# An antibody Fv against a DUF5348 protein

The starting design is an antibody Fv that sits across several strands and loops of a DUF5348 domain-containing protein from Paenibacillaceae.

The target, possibly one domain of the full protein: MKRQKTVIEGRVAYDVENDEWVMYIEDGFVYMGDLYAAVNRRLAAAGEPPLVAGDELEVKLRRAGTG

The starting Fv: VH: EVQLVESGGGLVQPGGSLRLSCAASGFTIGSYSAHWVRQAPGKGLEWVASISKSGSKTYYADSVKGRFTISADTSKNTAYLQMNSLRAEDTAVYYCARGGGPRGLAYWGQGTLVTVSS VL: DIQMTQSPSSLSASVGDRVTITCRASQSKYIVVAWYQQKPGKAPKLLIYSNSNLQSGVPSRFSGSRSGTDFTLTISSLQPEDFATYYCQQANSYPKTFGQGTKVEIK

Predicted starting complex, target first:
Amino acid sequence: MKRQKTVIEGRVAYDVENDEWVMYIEDGFVYMGDLYAAVNRRLAAAGEPPLVAGDELEVKLRRAGTG
Amino acid sequence: EVQLVESGGGLVQPGGSLRLSCAASGFTIGSYSAHWVRQAPGKGLEWVASISKSGSKTYYADSVKGRFTISADTSKNTAYLQMNSLRAEDTAVYYCARGGGPRGLAYWGQGTLVTVSS
Amino acid sequence: DIQMTQSPSSLSASVGDRVTITCRASQSKYIVVAWYQQKPGKAPKLLIYSNSNLQSGVPSRFSGSRSGTDFTLTISSLQPEDFATYYCQQANSYPKTFGQGTKVEIK
Repeated sequence: MKRQKTVIEGRVAYDVENDEWVMYIEDGFVYMGDLYAAVNRRLAAAGEPPLVAGDELEVKLRRAGTG
Repeated sequence: EVQLVESGGGLVQPGGSLRLSCAASGFTIGSYSAHWVRQAPGKGLEWVASISKSGSKTYYADSVKGRFTISADTSKNTAYLQMNSLRAEDTAVYYCARGGGPRGLAYWGQGTLVTVSS
Repeated sequence: DIQMTQSPSSLSASVGDRVTITCRASQSKYIVVAWYQQKPGKAPKLLIYSNSNLQSGVPSRFSGSRSGTDFTLTISSLQPEDFATYYCQQANSYPKTFGQGTKVEIK
């Protein structure tokens, strides 16, 4: 366990019931919404195919500087 | 308010057929998936069938595959379960439920009893 | 297919007791579980979705959690109205199987 649970790890899936892309996380799920399109724009710019079900994403926190 | 009302249950002989209806009100049936869950007398819940909100994908438990067909008619705001080649072990209360994907099944009807007996 | 093994099959407890019901999944990663309460003669009622999210209108004494392949429903202080049968369900892939159920009886 340990030192870096400031990261959300998720697996991309398609929710066929609701016709939406979703990311399953350790403690539930998040509908991707605009994030799906944003990631795919980045992949396309890199010459990569779009997200598919089973792909994994990490969301990392980087704190703003101290004030 | 969201309501689901099942109908079409009854007594049928083995090998017979029944068509169950799930009439929806308070929402449009094509906006959500629909599910059938059954419960034999004194037994637990068993998922039976599901249809995606678009109607393009259907899913069945192995125990009913090839015998049961789930469908939806948006013009009547109703989902259906066509049950063919019925067996005694199909005897159960049949519930319909509105799907929420990962949110589970928050809306259920009150059930309709199907009894398959000689 | 994901199998859900629910335990115990029944239990008796006193009002005020902490009650724990477990479902074990045959796989653990990226699975979501829903928990339902069913009283005799009634349709099931959703309590918890996506492992730990409390459904609207459900008392806060109900909670859900996951540890590895074990998914747990907890009632922190059992009330007389909690006499019921509880089911878990694997809720994010087909077949969406239910656990076998746990009957909770009030002593």

All structures and binding changes here come from computation, and none has been measured. Binder residues carry H: or L: for the heavy or light chain, and target residues have no prefix. Numbering runs sequentially along each chain, without an antibody scheme.

The target's Glu17 reaches from a loop to meet both chains. It takes hydrogen bonds from H:Ser33, H:His35, L:Tyr94 and the backbone of H:Gly101, and forms a salt bridge with L:Lys96. On the strands, Tyr24, Phe29 and Tyr31 present an aromatic face to CDR-H3 and the light-chain loops. Beyond it lies an acidic loop, where Glu26 pairs with the framework residue L:Arg66.

Each design makes one substitution in the incumbent, meaning the best design so far.

## Around the Glu17 loop

The first design changes H:serine 33 to aspartate in CDR-H1, where the serine lies against Glu17 and hydrogen-bonds to it. This design is predicted to bind worse. Its placement on the target is uncertain, but replacing a hydrogen-bond donor with a carboxylate probably sets up repulsion with Glu17.

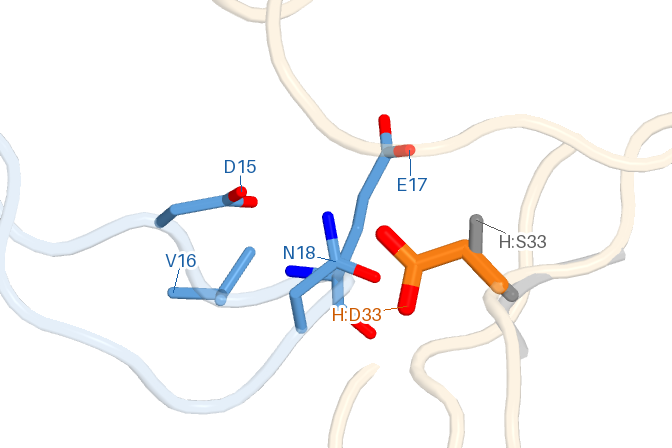
H:serine 33 (gray) to aspartate (orange), overlaid on the earlier design's pose, with the target's Asp15, Val16, Glu17 and Asn18 in blue. The close-ups each come from a single predicted structure, whose polar contacts are dashed; the discussion ignores those that don't recur across predictions.

In CDR-H3, H:glycine 100 to lysine adds a long, positive side chain where the glycine only brushes Glu17, Asn18 and Tyr31. Predicted binding is worse, and no reliable arrangement emerges. A positive charge might seem to suit this acidic loop, but lysine may be too long for the space.

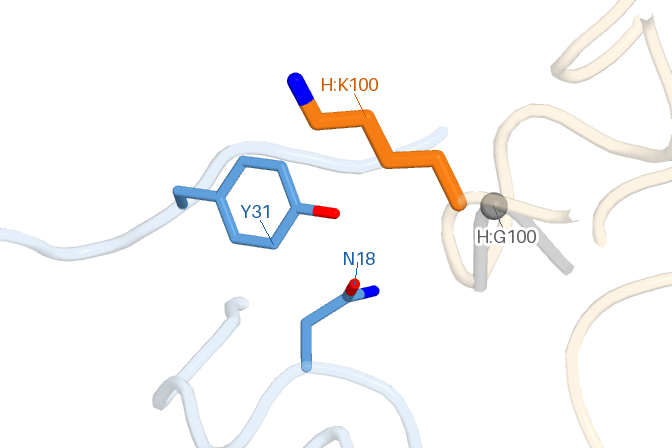
H:glycine 100 to lysine, with the target's Asn18 and Tyr31.

Changing L:lysine 96 to tyrosine puts an aromatic ring in place of the CDR-L3 residue that forms the salt bridge with Glu17. The result is predicted to bind worse. Its contacts cannot be read with confidence, though a neutral hydroxyl is presumably a poor replacement for the charge.

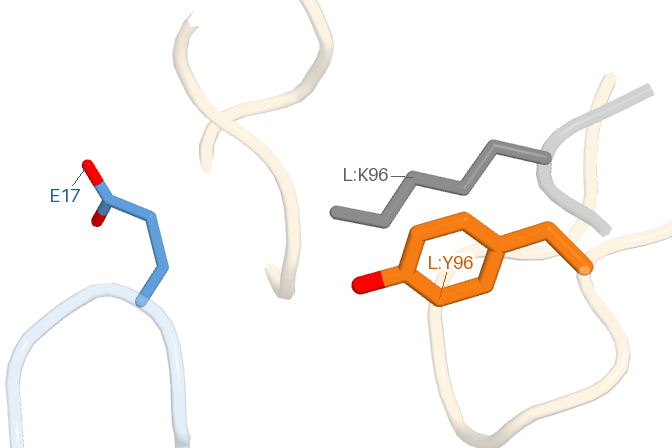
L:lysine 96 to tyrosine, beside the target's Glu17.

## The light-chain loops and the tip of CDR-H3

In CDR-L1, L:valine 32 to phenylalanine enlarges a side chain that rests against Tyr24 and Gly28. The Fv is predicted to bind worse and has no well-defined placement. A rigid ring may be more than this spot against the target's backbone can accommodate.

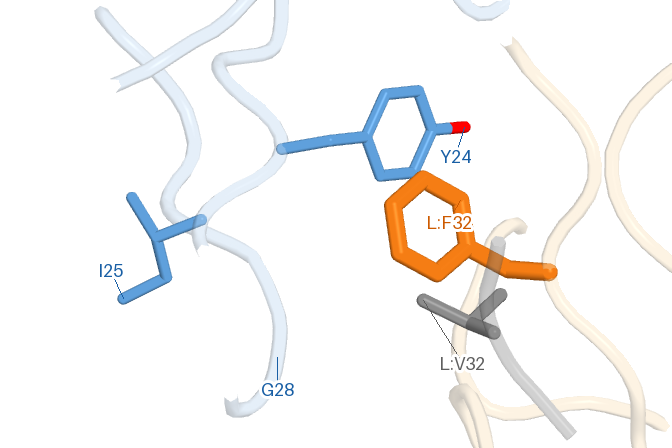
L:valine 32 to phenylalanine, with the target's Tyr24, Ile25 and Gly28.

The next design changes L:lysine 96 to leucine, giving Glu17 an aliphatic neighbour in place of its salt-bridge partner. It is predicted to bind worse, with no dependable geometry to inspect. Since tyrosine and leucine both fall short, the likeliest common cause is the missing positive charge.

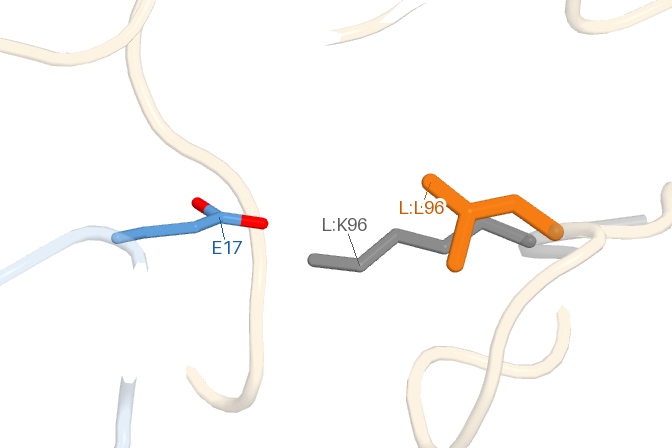
L:lysine 96 to leucine, overlaid on the earlier design's pose near the target's Glu17.

In CDR-L2, L:serine 50 to isoleucine replaces a small polar residue touching Phe29 with a larger hydrophobic one. Binding is predicted to be worse. The complex is too uncertain to show why, but isoleucine may need more room than this version of the interface offers.

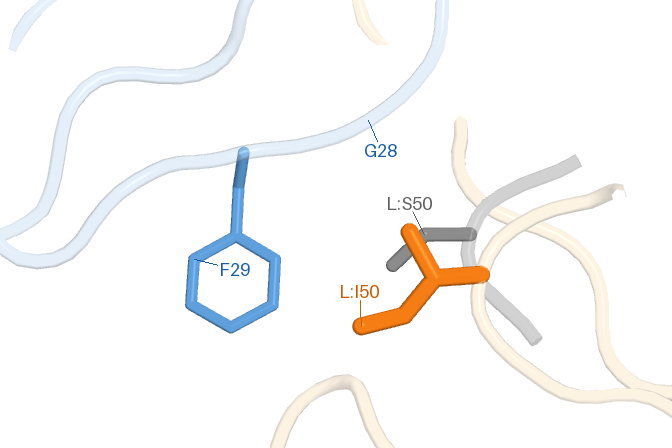
L:serine 50 to isoleucine, with the target's Gly28 and Phe29.

Back in CDR-L3, L:tyrosine 94 to arginine offers Glu17 a positive charge where it had a hydrogen bond from the tyrosine. Predicted binding is about the same, so the incumbent stays. The arginine finds no consistent partner on the target, which suggests that the tyrosine's hydrogen bond is dispensable in this setting.

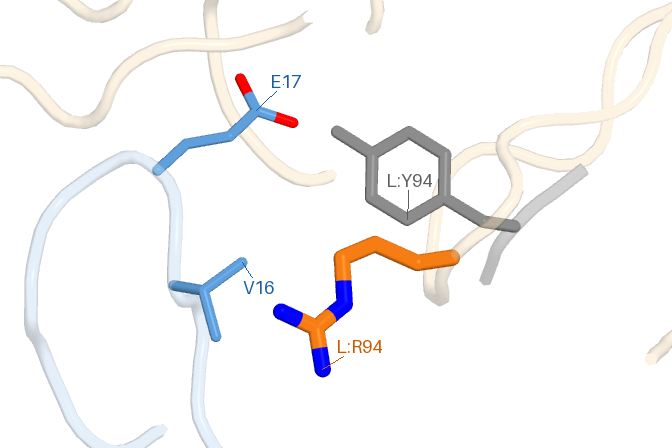
L:tyrosine 94 to arginine, with the target's Val16 and Glu17.

At the tip of CDR-H3, H:proline 102 to glutamate alters a residue nestled against Tyr24, Phe29 and Tyr31. This design is predicted to bind worse and cannot be placed reliably. Proline probably supplies both a nonpolar surface for the rings and a restraint on the loop, whereas glutamate is flexible and costly to remove from water.

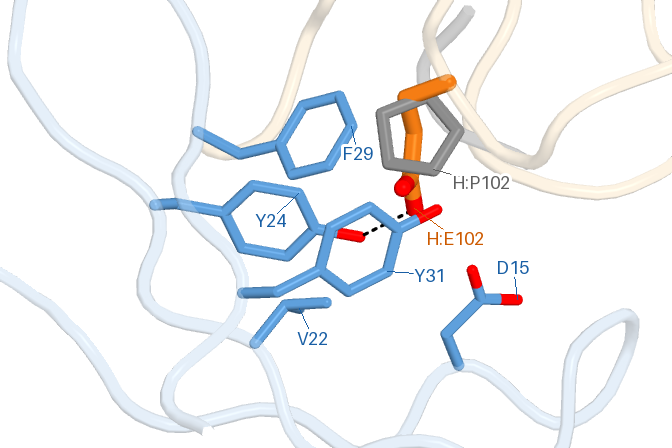
H:proline 102 to glutamate, among the target's Asp15, Val22, Tyr24, Phe29 and Tyr31.

With L:asparagine 92 to glycine, the change falls on a CDR-L3 residue that leans on Tyr24. The prediction is for worse binding. No clear pose results, but glycine has no side chain to offer Tyr24 and may also loosen the loop.

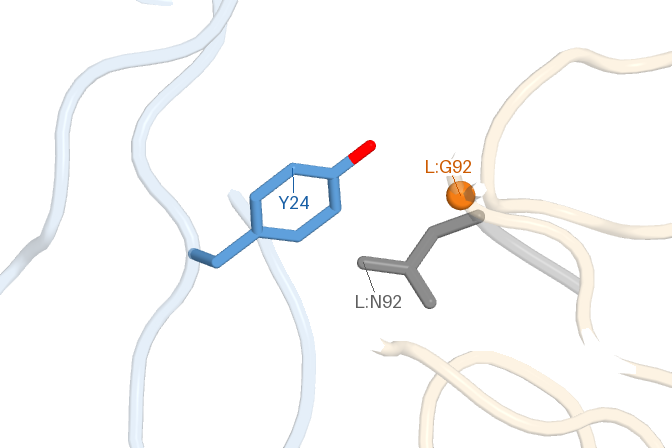
L:asparagine 92 to glycine, beside the target's Tyr24.

Another design changes L:valine 32 to leucine, lengthening the aliphatic side chain that meets Tyr24 and Gly28. It is predicted to bind better and becomes the incumbent. Leucine keeps those contacts and also reaches Asp27 and Phe29, while L:Arg66 now lies against Asp27 and forms a salt bridge with it. Leucine seems to fill space that valine leaves open, with a shape that fits where phenylalanine's ring may not.

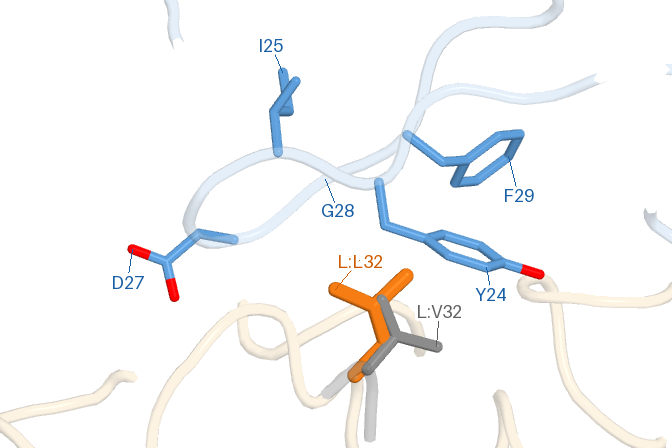
L:valine 32 to leucine, with the target's Tyr24, Ile25, Asp27, Gly28 and Phe29.

## The flanks of the interface

With L:Leu32 in place, H:serine 52 to phenylalanine puts a ring at a CDR-H2 position that only grazes Val16. This Fv is predicted to bind far worse. Its position on the target is unresolved; one possibility is that the ring crowds the loop carrying Glu17 and disturbs the bonds around it.

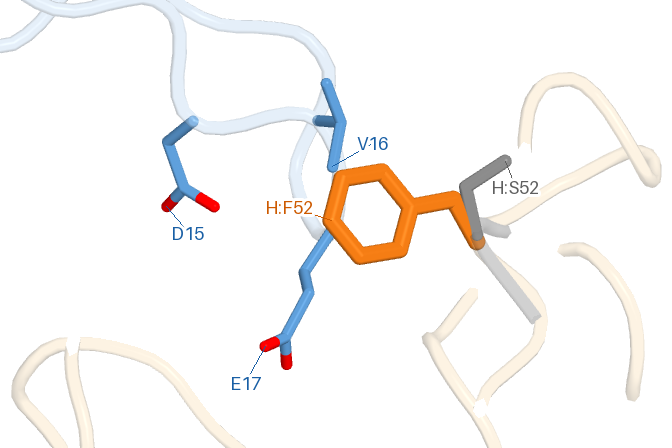
H:serine 52 to phenylalanine, overlaid on the earlier design's pose, with the target's Asp15, Val16 and Glu17.

Across the interface, L:serine 50 to valine changes a residue that, in the incumbent, makes only glancing contact with Asp27 and Phe29. The design is predicted to bind better, and the valine is carried forward. It settles against Phe29, plausibly giving the ring a nonpolar partner without isoleucine's extra bulk. Isoleucine was tried before L:Leu32 was present, however, so size may not be the whole difference.

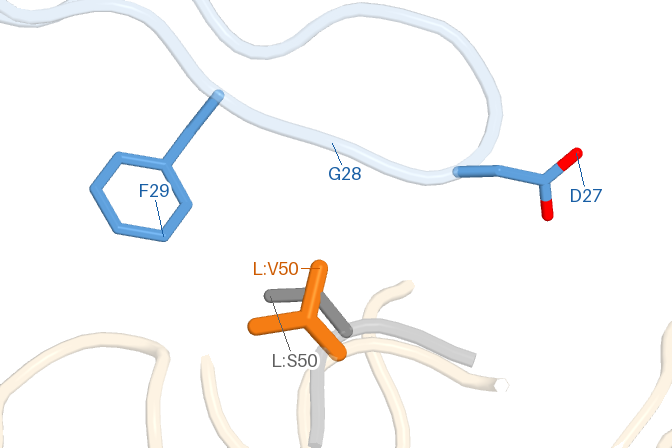
L:serine 50 to valine, with the target's Asp27, Gly28 and Phe29.

Changing L:asparagine 92 to histidine brings an imidazole to the spot where the asparagine touches Tyr24. Predicted binding is far worse. The histidine still touches Tyr24 and adds a hydrogen bond to it through its own backbone, while H:Lys53 loses its hydrogen bond to the backbone of Asn18. That loss could reflect a shift in how the Fv sits, but the contacts do not explain so large a drop.

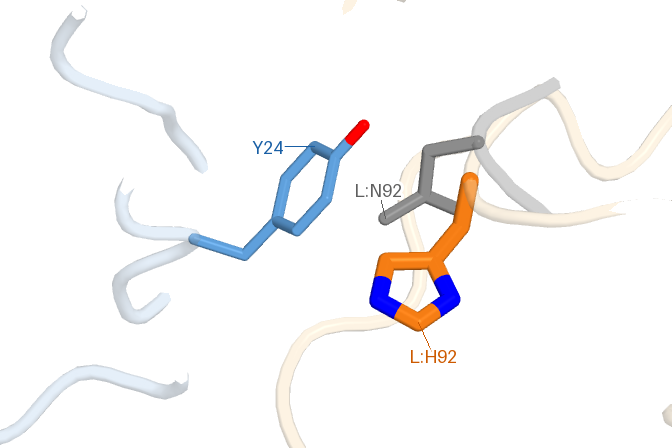
L:asparagine 92 to histidine, beside the target's Tyr24.

## The heavy-chain loops at Glu17 and Phe29

In CDR-H3, H:glycine 100 to aspartate adds a short acidic side chain where the glycine now just skims Glu17. This design is predicted to bind better and takes over as incumbent, retaining L:Leu32 and L:Val50. The aspartate hydrogen-bonds to Asn18, and L:Tyr94 gains close contact with Glu17. A short acceptor for Asn18 apparently suits the site despite the nearby negative charge, whereas the longer lysine, tried in the starting design, could not play that part.

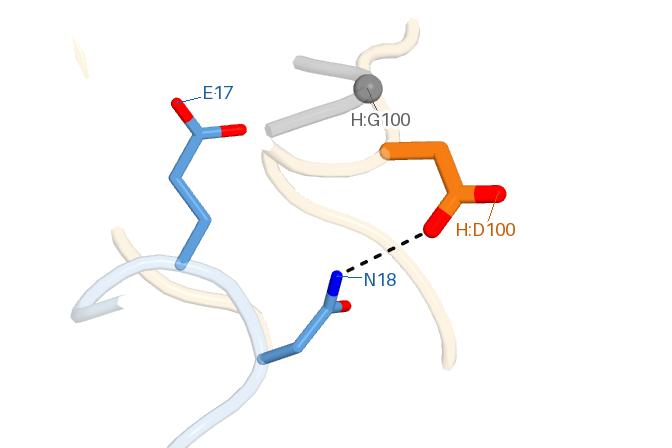
H:glycine 100 to aspartate, with the target's Glu17 and Asn18.

In CDR-H1, H:serine 33 to valine places a small nonpolar side chain where the serine touches and hydrogen-bonds to Glu17. The variant is predicted to bind worse. Valine keeps the contact but not the bond. Glu17 also loses its packing with H:Ser52 and L:Tyr94 and its main-chain hydrogen bond with H:Lys53, and new contacts of H:Lys53 with Asp19 and L:Tyr30 with Glu9 seem not to compensate. Together with the aspartate result at this position, this points to a need for a small hydrogen-bond donor.

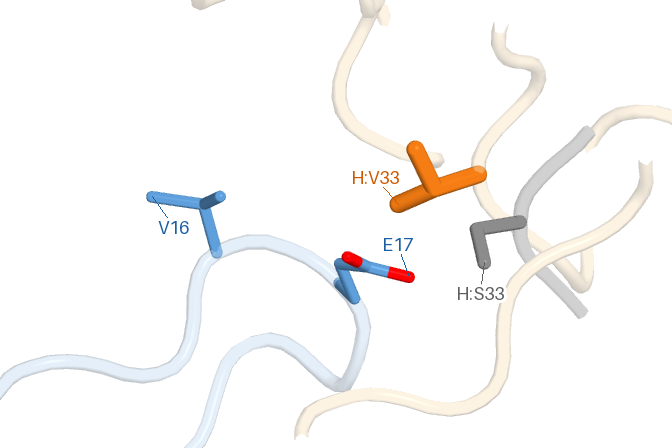
H:serine 33 to valine, with the target's Val16 and Glu17.

Substituting H:arginine 103 to tyrosine exchanges a charged CDR-H3 side chain lying against Phe29 for an aromatic one. Predicted binding is essentially unchanged, and the incumbent keeps its arginine. Tyrosine meets Phe29 as well, so covering the ring may matter more here than charge.

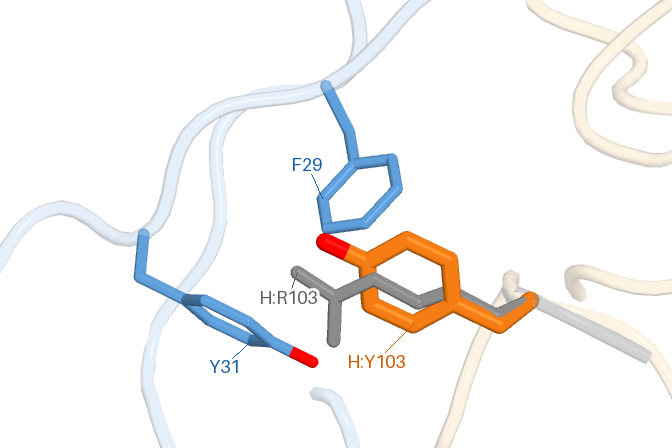
H:arginine 103 to tyrosine, with the target's Phe29 and Tyr31.

## The interface as a whole

The best design combines L:valine 32 to leucine, L:serine 50 to valine and H:glycine 100 to aspartate. It is predicted to bind far better than the starting Fv, with moderate confidence in the modelled interface.

Its sequence: VH: EVQLVESGGGLVQPGGSLRLSCAASGFTIGSYSAHWVRQAPGKGLEWVASISKSGSKTYYADSVKGRFTISADTSKNTAYLQMNSLRAEDTAVYYCARGDGPRGLAYWGQGTLVTVSS VL: DIQMTQSPSSLSASVGDRVTITCRASQSKYILVAWYQQKPGKAPKLLIYVNSNLQSGVPSRFSGSRSGTDFTLTISSLQPEDFATYYCQQANSYPKTFGQGTKVEIK

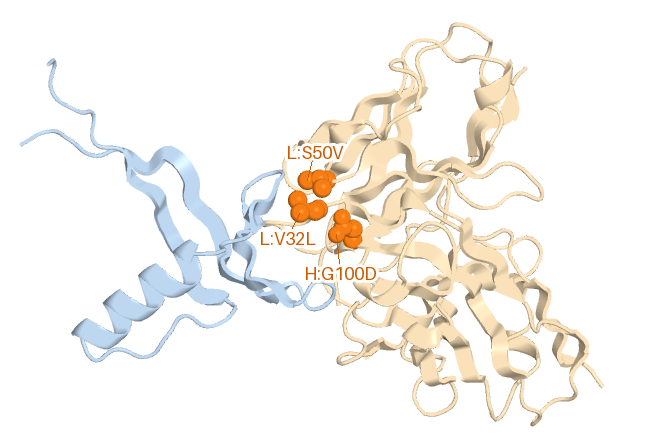
The whole final complex, with the target in pale blue, the binder in pale orange and the side chains that differ from the start as orange spheres.

The predictions favor a binder that surrounds Glu17 with hydrogen-bond donors and a positive charge. That means a small donor at H:Ser33 and the cation of L:Lys96, supported by H:His35 and the backbone of H:Gly101, neither of which was varied. Alongside them, a short acceptor at H:Asp100 engages Asn18.

Over Tyr24 and Phe29, they favor modestly sized nonpolar side chains: H:Pro102, L:Leu32 and L:Val50. Asparagine is preferred to glycine or histidine at L:92, and L:Arg66 meets Glu26 and Asp27 with a complementary charge. There is some latitude at L:94, which tolerates arginine, and at H:103, which tolerates tyrosine.

The changes to avoid, on these predictions, are acids at H:33 or H:102, a nonpolar residue at H:33, loss of the charge at L:96, lysine at H:100, and large rings at H:52 or L:32. Where added bulk is favored, it comes in small steps that reach a nearby partner on the target.